Student: Which surface of the target does this binder cover?

Tutor: A patch of strands, loops and a helix on bacterial 6-carboxy-5,6,7,8-tetrahydropterin synthase. Every structure and binding outcome here is computed rather than measured.

Student: The target's sequence is: MFTCQKTYTDVPFAHRQHRHDGHCALIHGHNWSLTFEFGCEQLDDCGFVVDFGKLGQIKRWIGDNLDHACVFNEDDPMLPHFRELKDPSGEPVLKCHVMESCSSEGVAQHLFEVVTPIIAELTGGRAHLLSVKVDEDARNSASYRATSNELR

The starting minibinder, 71 residues long, is: GLEELIARYDPELQPHFRRALRILQVAREQGKVPVVLDAVVALAMTDGKTERQQREQREFARRLREEFGGQ

Modelled complex:
Amino acid sequence: MFTCQKTYTDVPFAHRQHRHDGHCALIHGHNWSLTFEFGCEQLDDCGFVVDFGKLGQIKRWIGDNLDHACVFNEDDPMLPHFRELKDPSGEPVLKCHVMESCSSEGVAQHLFEVVTPIIAELTGGRAHLLSVKVDEDARNSASYRATSNELR
Amino acid sequence: GLEELIARYDPELQPHFRRALRILQVAREQGKVPVVLDAVVALAMTDGKTERQQREQREFARRLREEFGGQ
Repeated sequence: MFTCQKTYTDVPFAHRQHRHDGHCALIHGHNWSLTFEFGCEQLDDCGFVVDFGKLGQIKRWIGDNLDHACVFNEDDPMLPHFRELKDPSGEPVLKCHVMESCSSEGVAQHLFEVVTPIIAELTGGRAHLLSVKVDEDARNSASYRATSNELR
Repeated sequence: GLEELIARYDPELQPHFRRALRILQVAREQGKVPVVLDAVVALAMTDGKTERQQREQREFARRLREEFGGQ
């Protein structure tokens, strides 16, 4: 199997785990790095796993959904209060993004679910997303890796 | 006030600080500062790439909590 990876640095967003009985229940932010690992059994005609110049949809999705966002569990009881805050023109003042779990592990899994179909469509199913790693900072990271079933 | 202070910070941070201040001003008018204060402060602290920027972010975060933290 051939592999390659792409890293997006300097993606600031805040999150919290509302169920935690400590500091993780408080909203806090990081300047995240997001690393996507791709793999294939057959290189394309240029000898690539994926063409890094064609990953623009991933960068746009990150910019639209995570950059300067507040990220929440979809069942966070405070979410309606964040979403209802609007300026006088009726536009939201907070960029909110929701996922099943917004822990670093949950963010990695969410990104895996979002990007997998992008790669499948881009490559006609020749290449796959193998893993997502999210770095909160230089010291702390979490990963989600494709299962055997997801690679079949 | 805080609007004047923002102009003294690193130009790369100023738009983010103005956005943070505007969000909290809107929240104050609607009685929602306690809902959003931690999120807005957290985001204001996340863009810094240099020691100076990180120091300015901590200072501005402290000033936001002083101005809005009793709301």

Each round makes a substitution in the current lead, initially this design. Explain what D38Y does to binding.

Tutor: It greatly impairs predicted binding. The binder's Asp38, in helix 3, only grazes the target's Ile27, and with tyrosine no reliable complex emerges. That slight contact doesn't explain so large a loss.

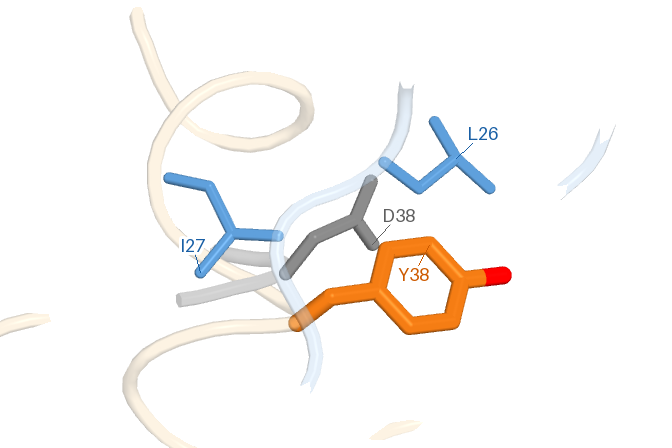
D38Y near the target's Leu26 and Ile27, with the old side chain gray, the new one orange and target residues blue. Here and below, any dashes link polar atoms that lie close in one sampled model; the text follows the consensus of the predictions, so the two can differ.

Student: Is binding preserved in the I23N variant?

Tutor: No, it's predicted to fall sharply. Ile23, in binder helix 2, rests against the target's Val93 and Leu94, while the asparagine variant has no dependable placement. A polar amide probably suits those hydrocarbon side chains poorly.

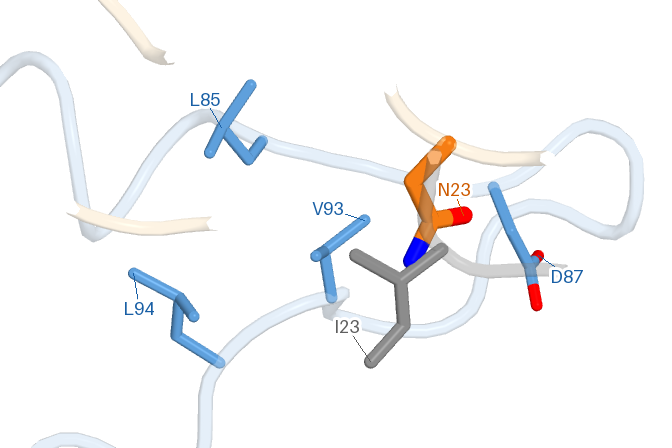
I23N with the target's Leu85, Asp87, Val93 and Leu94.

Student: Should I prioritize A39M when choosing which binders to make?

Tutor: Yes, predicted binding rises greatly, and this becomes the current lead. Ala39, in binder helix 3, touches the target's Ile27 and Phe82. Methionine keeps Phe82 and reaches Ala14, Arg16, Cys70 and Phe72. Its long, flexible side chain seems to fill a largely hydrophobic pocket, outweighing a lost contact between the binder's Ala42 and the target's His28.

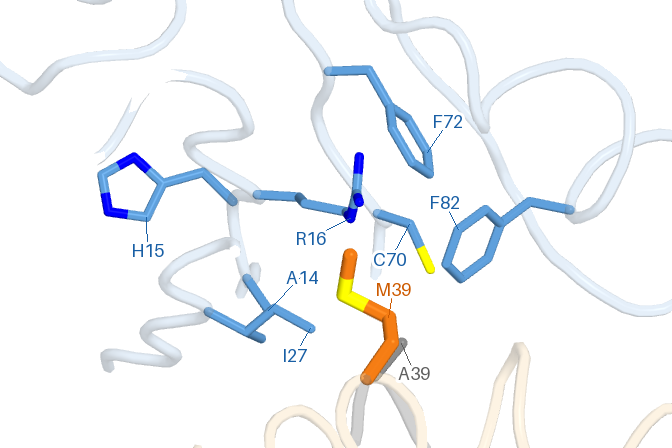
A39M with the target's Ala14, Arg16, Ile27, Cys70, Phe72 and Phe82.

Student: What does H16R do to binding?

Tutor: It severely impairs modelled binding. His16, in binder helix 2, lies against the target's His68 and hydrogen-bonds to it. Arginine yields no convincing complex, perhaps because the longer, charged side chain cannot reproduce that geometry.

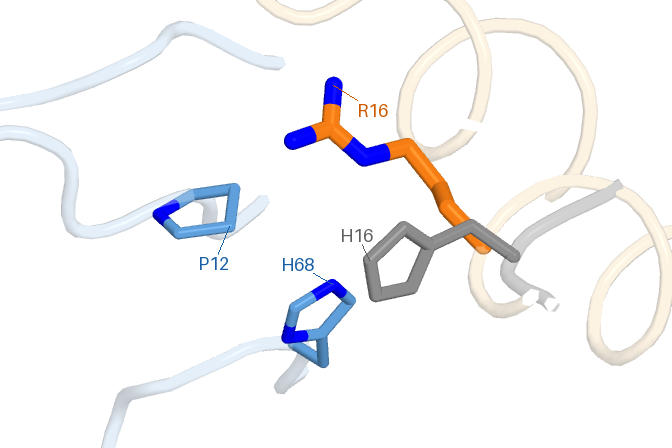
H16R with the target's Pro12 and His68.

Student: Does binding survive M39L?

Tutor: It's predicted to be much reduced. The binder's Met39 contacts the target's Ala14, Arg16, Cys70, Phe72 and Phe82, whereas leucine leaves the binding mode uncertain. Both are hydrophobic, so leucine's shorter, branched shape is the likely problem.

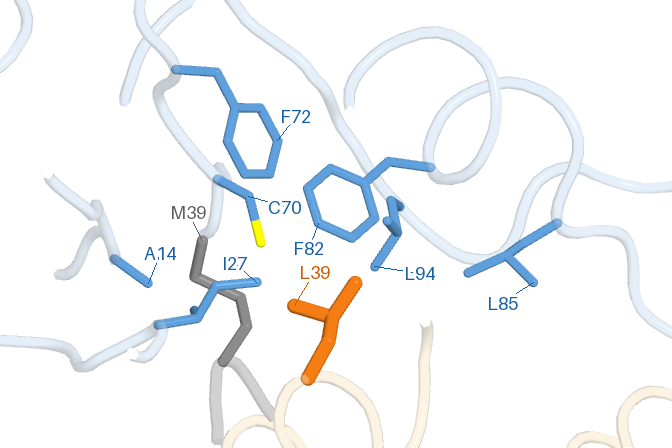
M39L with the target's Ala14, Ile27, Cys70, Phe72 and Phe82.

Student: Is D47G worth prioritizing?

Tutor: Yes, computed binding rises, and it joins A39M in the current lead. Asp47, in a binder loop, touches the target's Pro12 and His68 and hydrogen-bonds to the latter. Glycine merely brushes the target's Pro12 and Asn31, so these contacts don't explain the gain. Its backbone freedom may let the loop settle more comfortably.

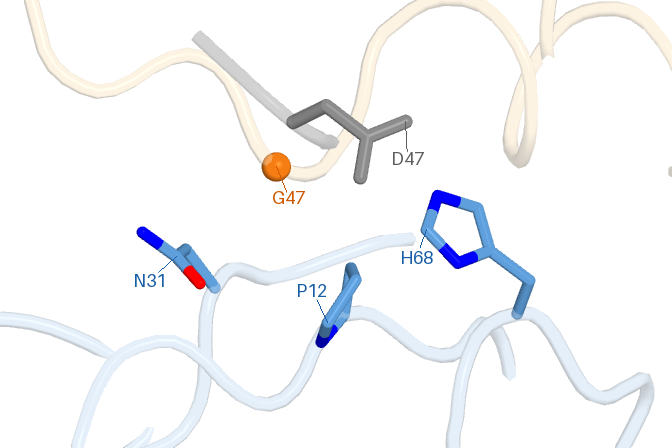
D47G with the target's Pro12, Asn31 and His68.

Student: Explain the effect of V40M.

Tutor: It strongly impairs predicted binding. Val40, in binder helix 3, scarcely reaches the target's Leu94, while methionine presses against it. The added contact doesn't account for the loss, though extra bulk could disturb how the helix sits.

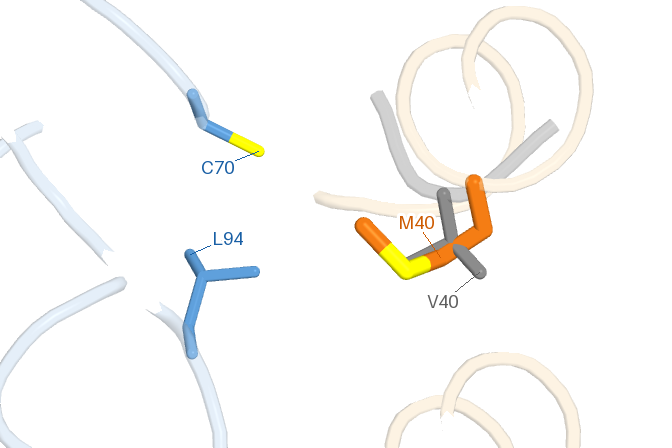
V40M with the target's Cys70 and Leu94.

Student: Is binding preserved with V26L?

Tutor: Yes, essentially, in the prediction, and the current lead keeps valine. Val26, in binder helix 2, meets the target's Leu85, Asp87 and Val93. Leucine retains only Asp87, which suggests that the exact packing here matters little.

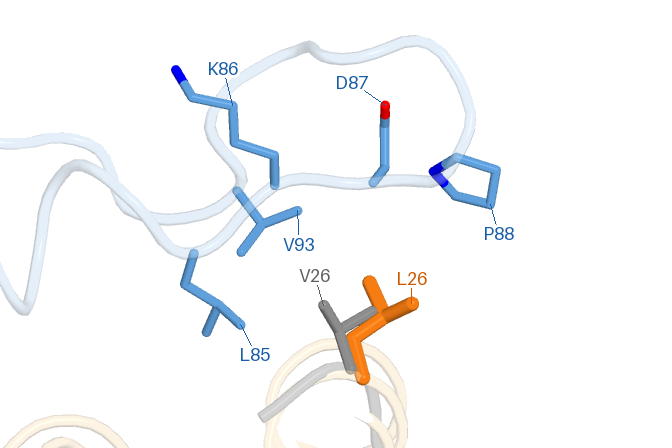
V26L with the target's Leu85, Asp87 and Val93.

Student: Should I put A27K high on my list?

Tutor: No, expected binding falls steeply. Ala27, in binder helix 2, sits against the target's Leu85, and the lysine variant cannot be placed reliably. A long, charged side chain probably fits badly where a methyl group meets leucine.

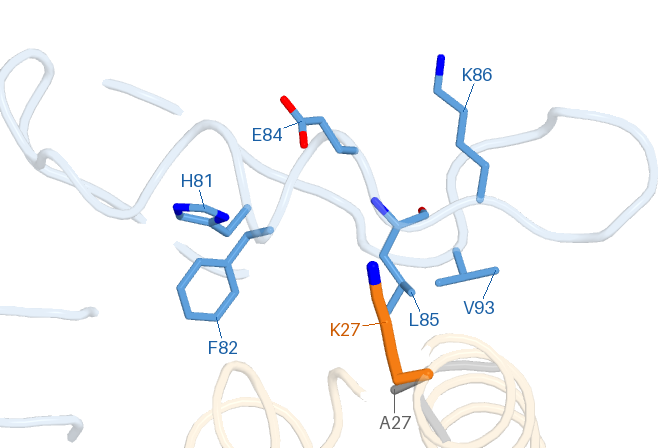
A27K laid onto the earlier design's pose, with the target's His81, Phe82, Glu84 and Leu85.

Student: How does I23L affect binding?

Tutor: It greatly weakens modelled binding. The binder's Ile23 nestles against the target's Val93 and Leu94, but leucine gives no trustworthy arrangement. Since both asparagine and an equally large hydrophobic residue do poorly, isoleucine's shape, branched close to the backbone, appears to matter.

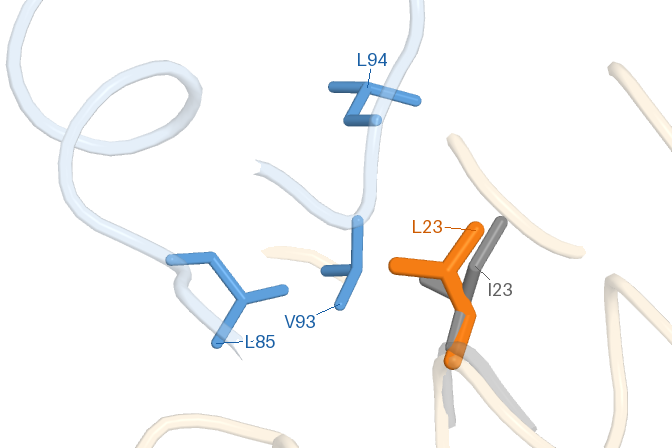
I23L with the target's Leu85, Val93 and Leu94.

Student: Does the M39F variant retain binding?

Tutor: No, it's heavily reduced in the prediction. In the current lead, Met39 touches the target's Arg16, Ile27, Cys70, Phe72 and Phe82. Phenylalanine keeps these and adds Ala14 and His15, so touching more need not mean fitting better. The pocket may need methionine's flexibility as well as its reach.

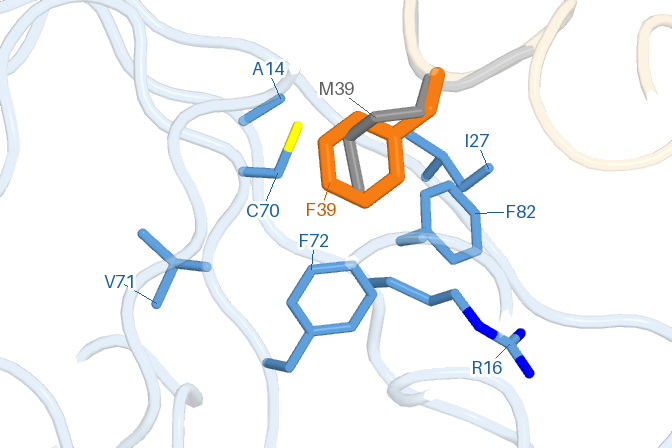
M39F with the target's Ala14, Arg16, Ile27, Cys70, Phe72 and Phe82.

Student: Would you prioritize T46V?

Tutor: Yes, predicted binding rises, and the current lead takes it on. In the binder's loop, both Thr46 and valine lie against the target's Pro12, Gly29 and His30. Valine swaps a hydroxyl for a methyl at nearly the same size, plausibly sparing the cost of burying a polar group that makes no hydrogen bond to the target.

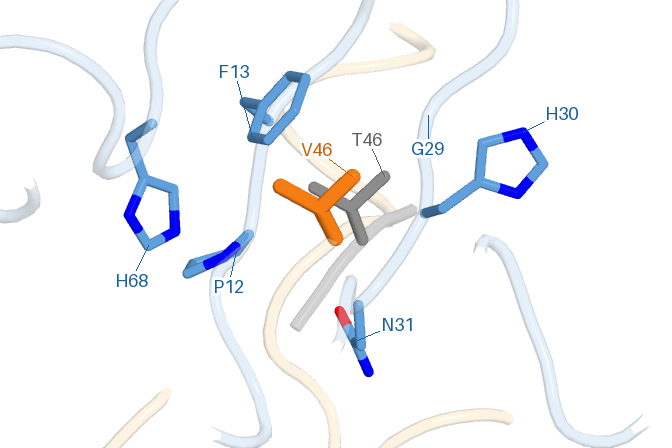
T46V with the target's Pro12, Gly29 and His30.

Student: Explain what A42E does.

Tutor: It badly impairs computed binding. Ala42, in binder helix 3, skims the target's Ala14, Ile27 and Gly29. Glutamate contacts Ile27 and His28 and hydrogen-bonds to the Gly29 backbone. Stripping water from its charge may cost more than that bond repays.

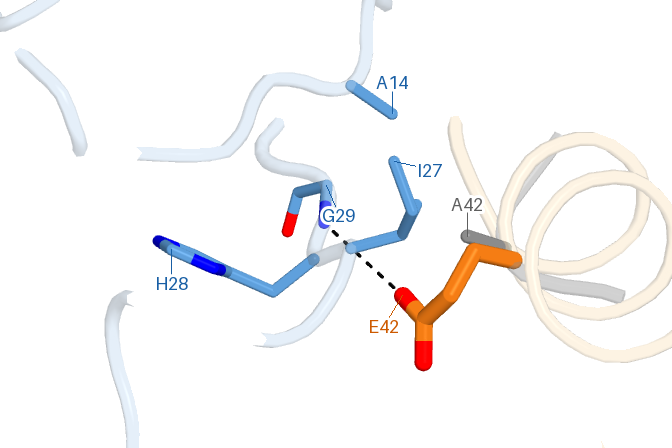
A42E with the target's Ala14, Ile27, His28 and Gly29.

Student: Is binding maintained with A27E?

Tutor: No, it's predicted to drop a long way. The binder's Ala27 touches the target's Leu85, while glutamate produces no credible complex. Lysine fares similarly, which points to size or charge of either sign as the difficulty.

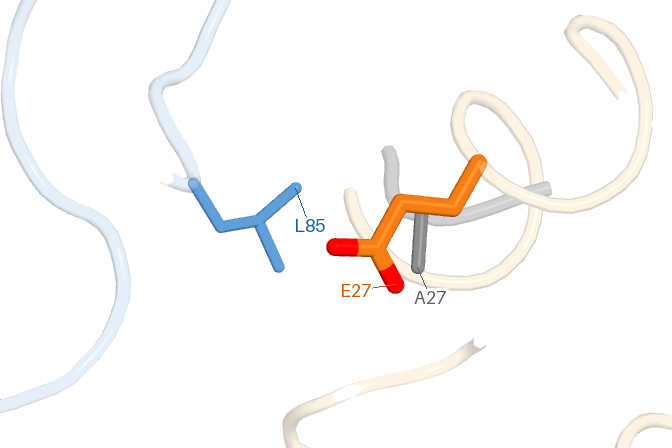
A27E laid onto the earlier design's pose, with the target's Leu85.

Student: Should L43A be a priority?

Tutor: No, modelled binding falls sharply. Leu43, in binder helix 3, leans on the target's His68 in the current lead, and with alanine the binder finds no clear position. A methyl group is probably too short to provide that support.

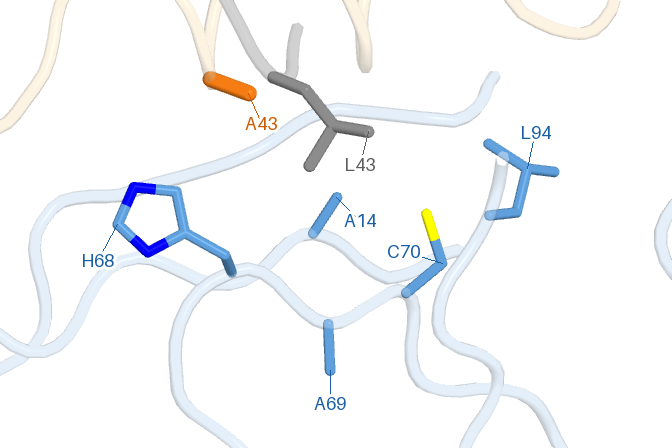
L43A with the target's Ala14, His68, Ala69, Cys70 and Leu94.

Student: What does V26Y do to binding?

Tutor: It leaves predicted binding about the same, so valine stays. The binder's Val26 now touches the target's Leu85 and Asp87, while tyrosine meets Asp87, Pro88 and Val93. As with leucine, the position seems to have room for alternatives.

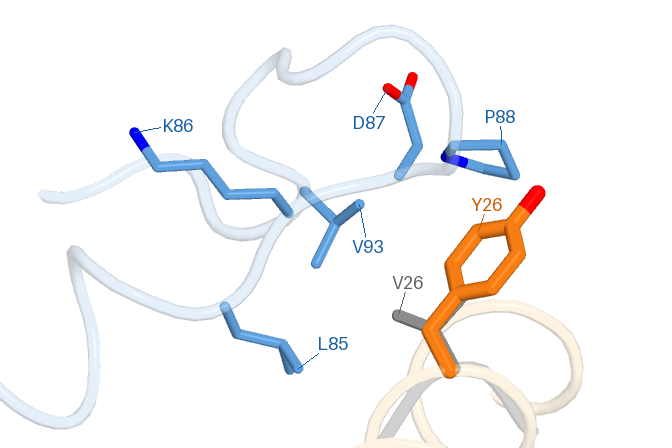
V26Y with the target's Leu85, Asp87, Pro88 and Val93.

Student: Which design comes out best overall?

Tutor: The one carrying A39M, D47G and T46V, predicted to bind far better than the start: GLEELIARYDPELQPHFRRALRILQVAREQGKVPVVLDMVVALAMVGGKTERQQREQREFARRLREEFGGQ

In its confidently modelled interface, the backbones of the binder's Gly47 and Gly48 hydrogen-bond to the target's Asn31.

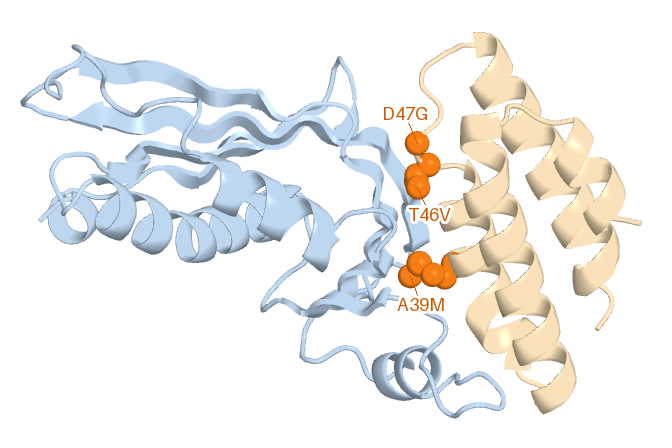
The final complex, target pale blue and binder pale orange, with side chains that differ from the start as orange spheres.

Student: What does this target want from a binder?

Tutor: The predictions favor a closely fitted hydrophobic center: flexible Met39 against the target's Ile27, Cys70, Phe72 and Phe82, branched Ile23 against its Val93 and Leu94, and Leu43 against its His68, which also hydrogen-bonds to the binder's His16. In the binder's loop, they favor nonpolar Val46 and glycine at 47, while position 26 tolerates leucine or tyrosine.

They argue against replacing the binder's small Ala27 or Ala42 with long, charged residues, adding bulk at 38 or 40, shortening Leu43, and treating hydrophobic side chains as interchangeable at 23 or 39.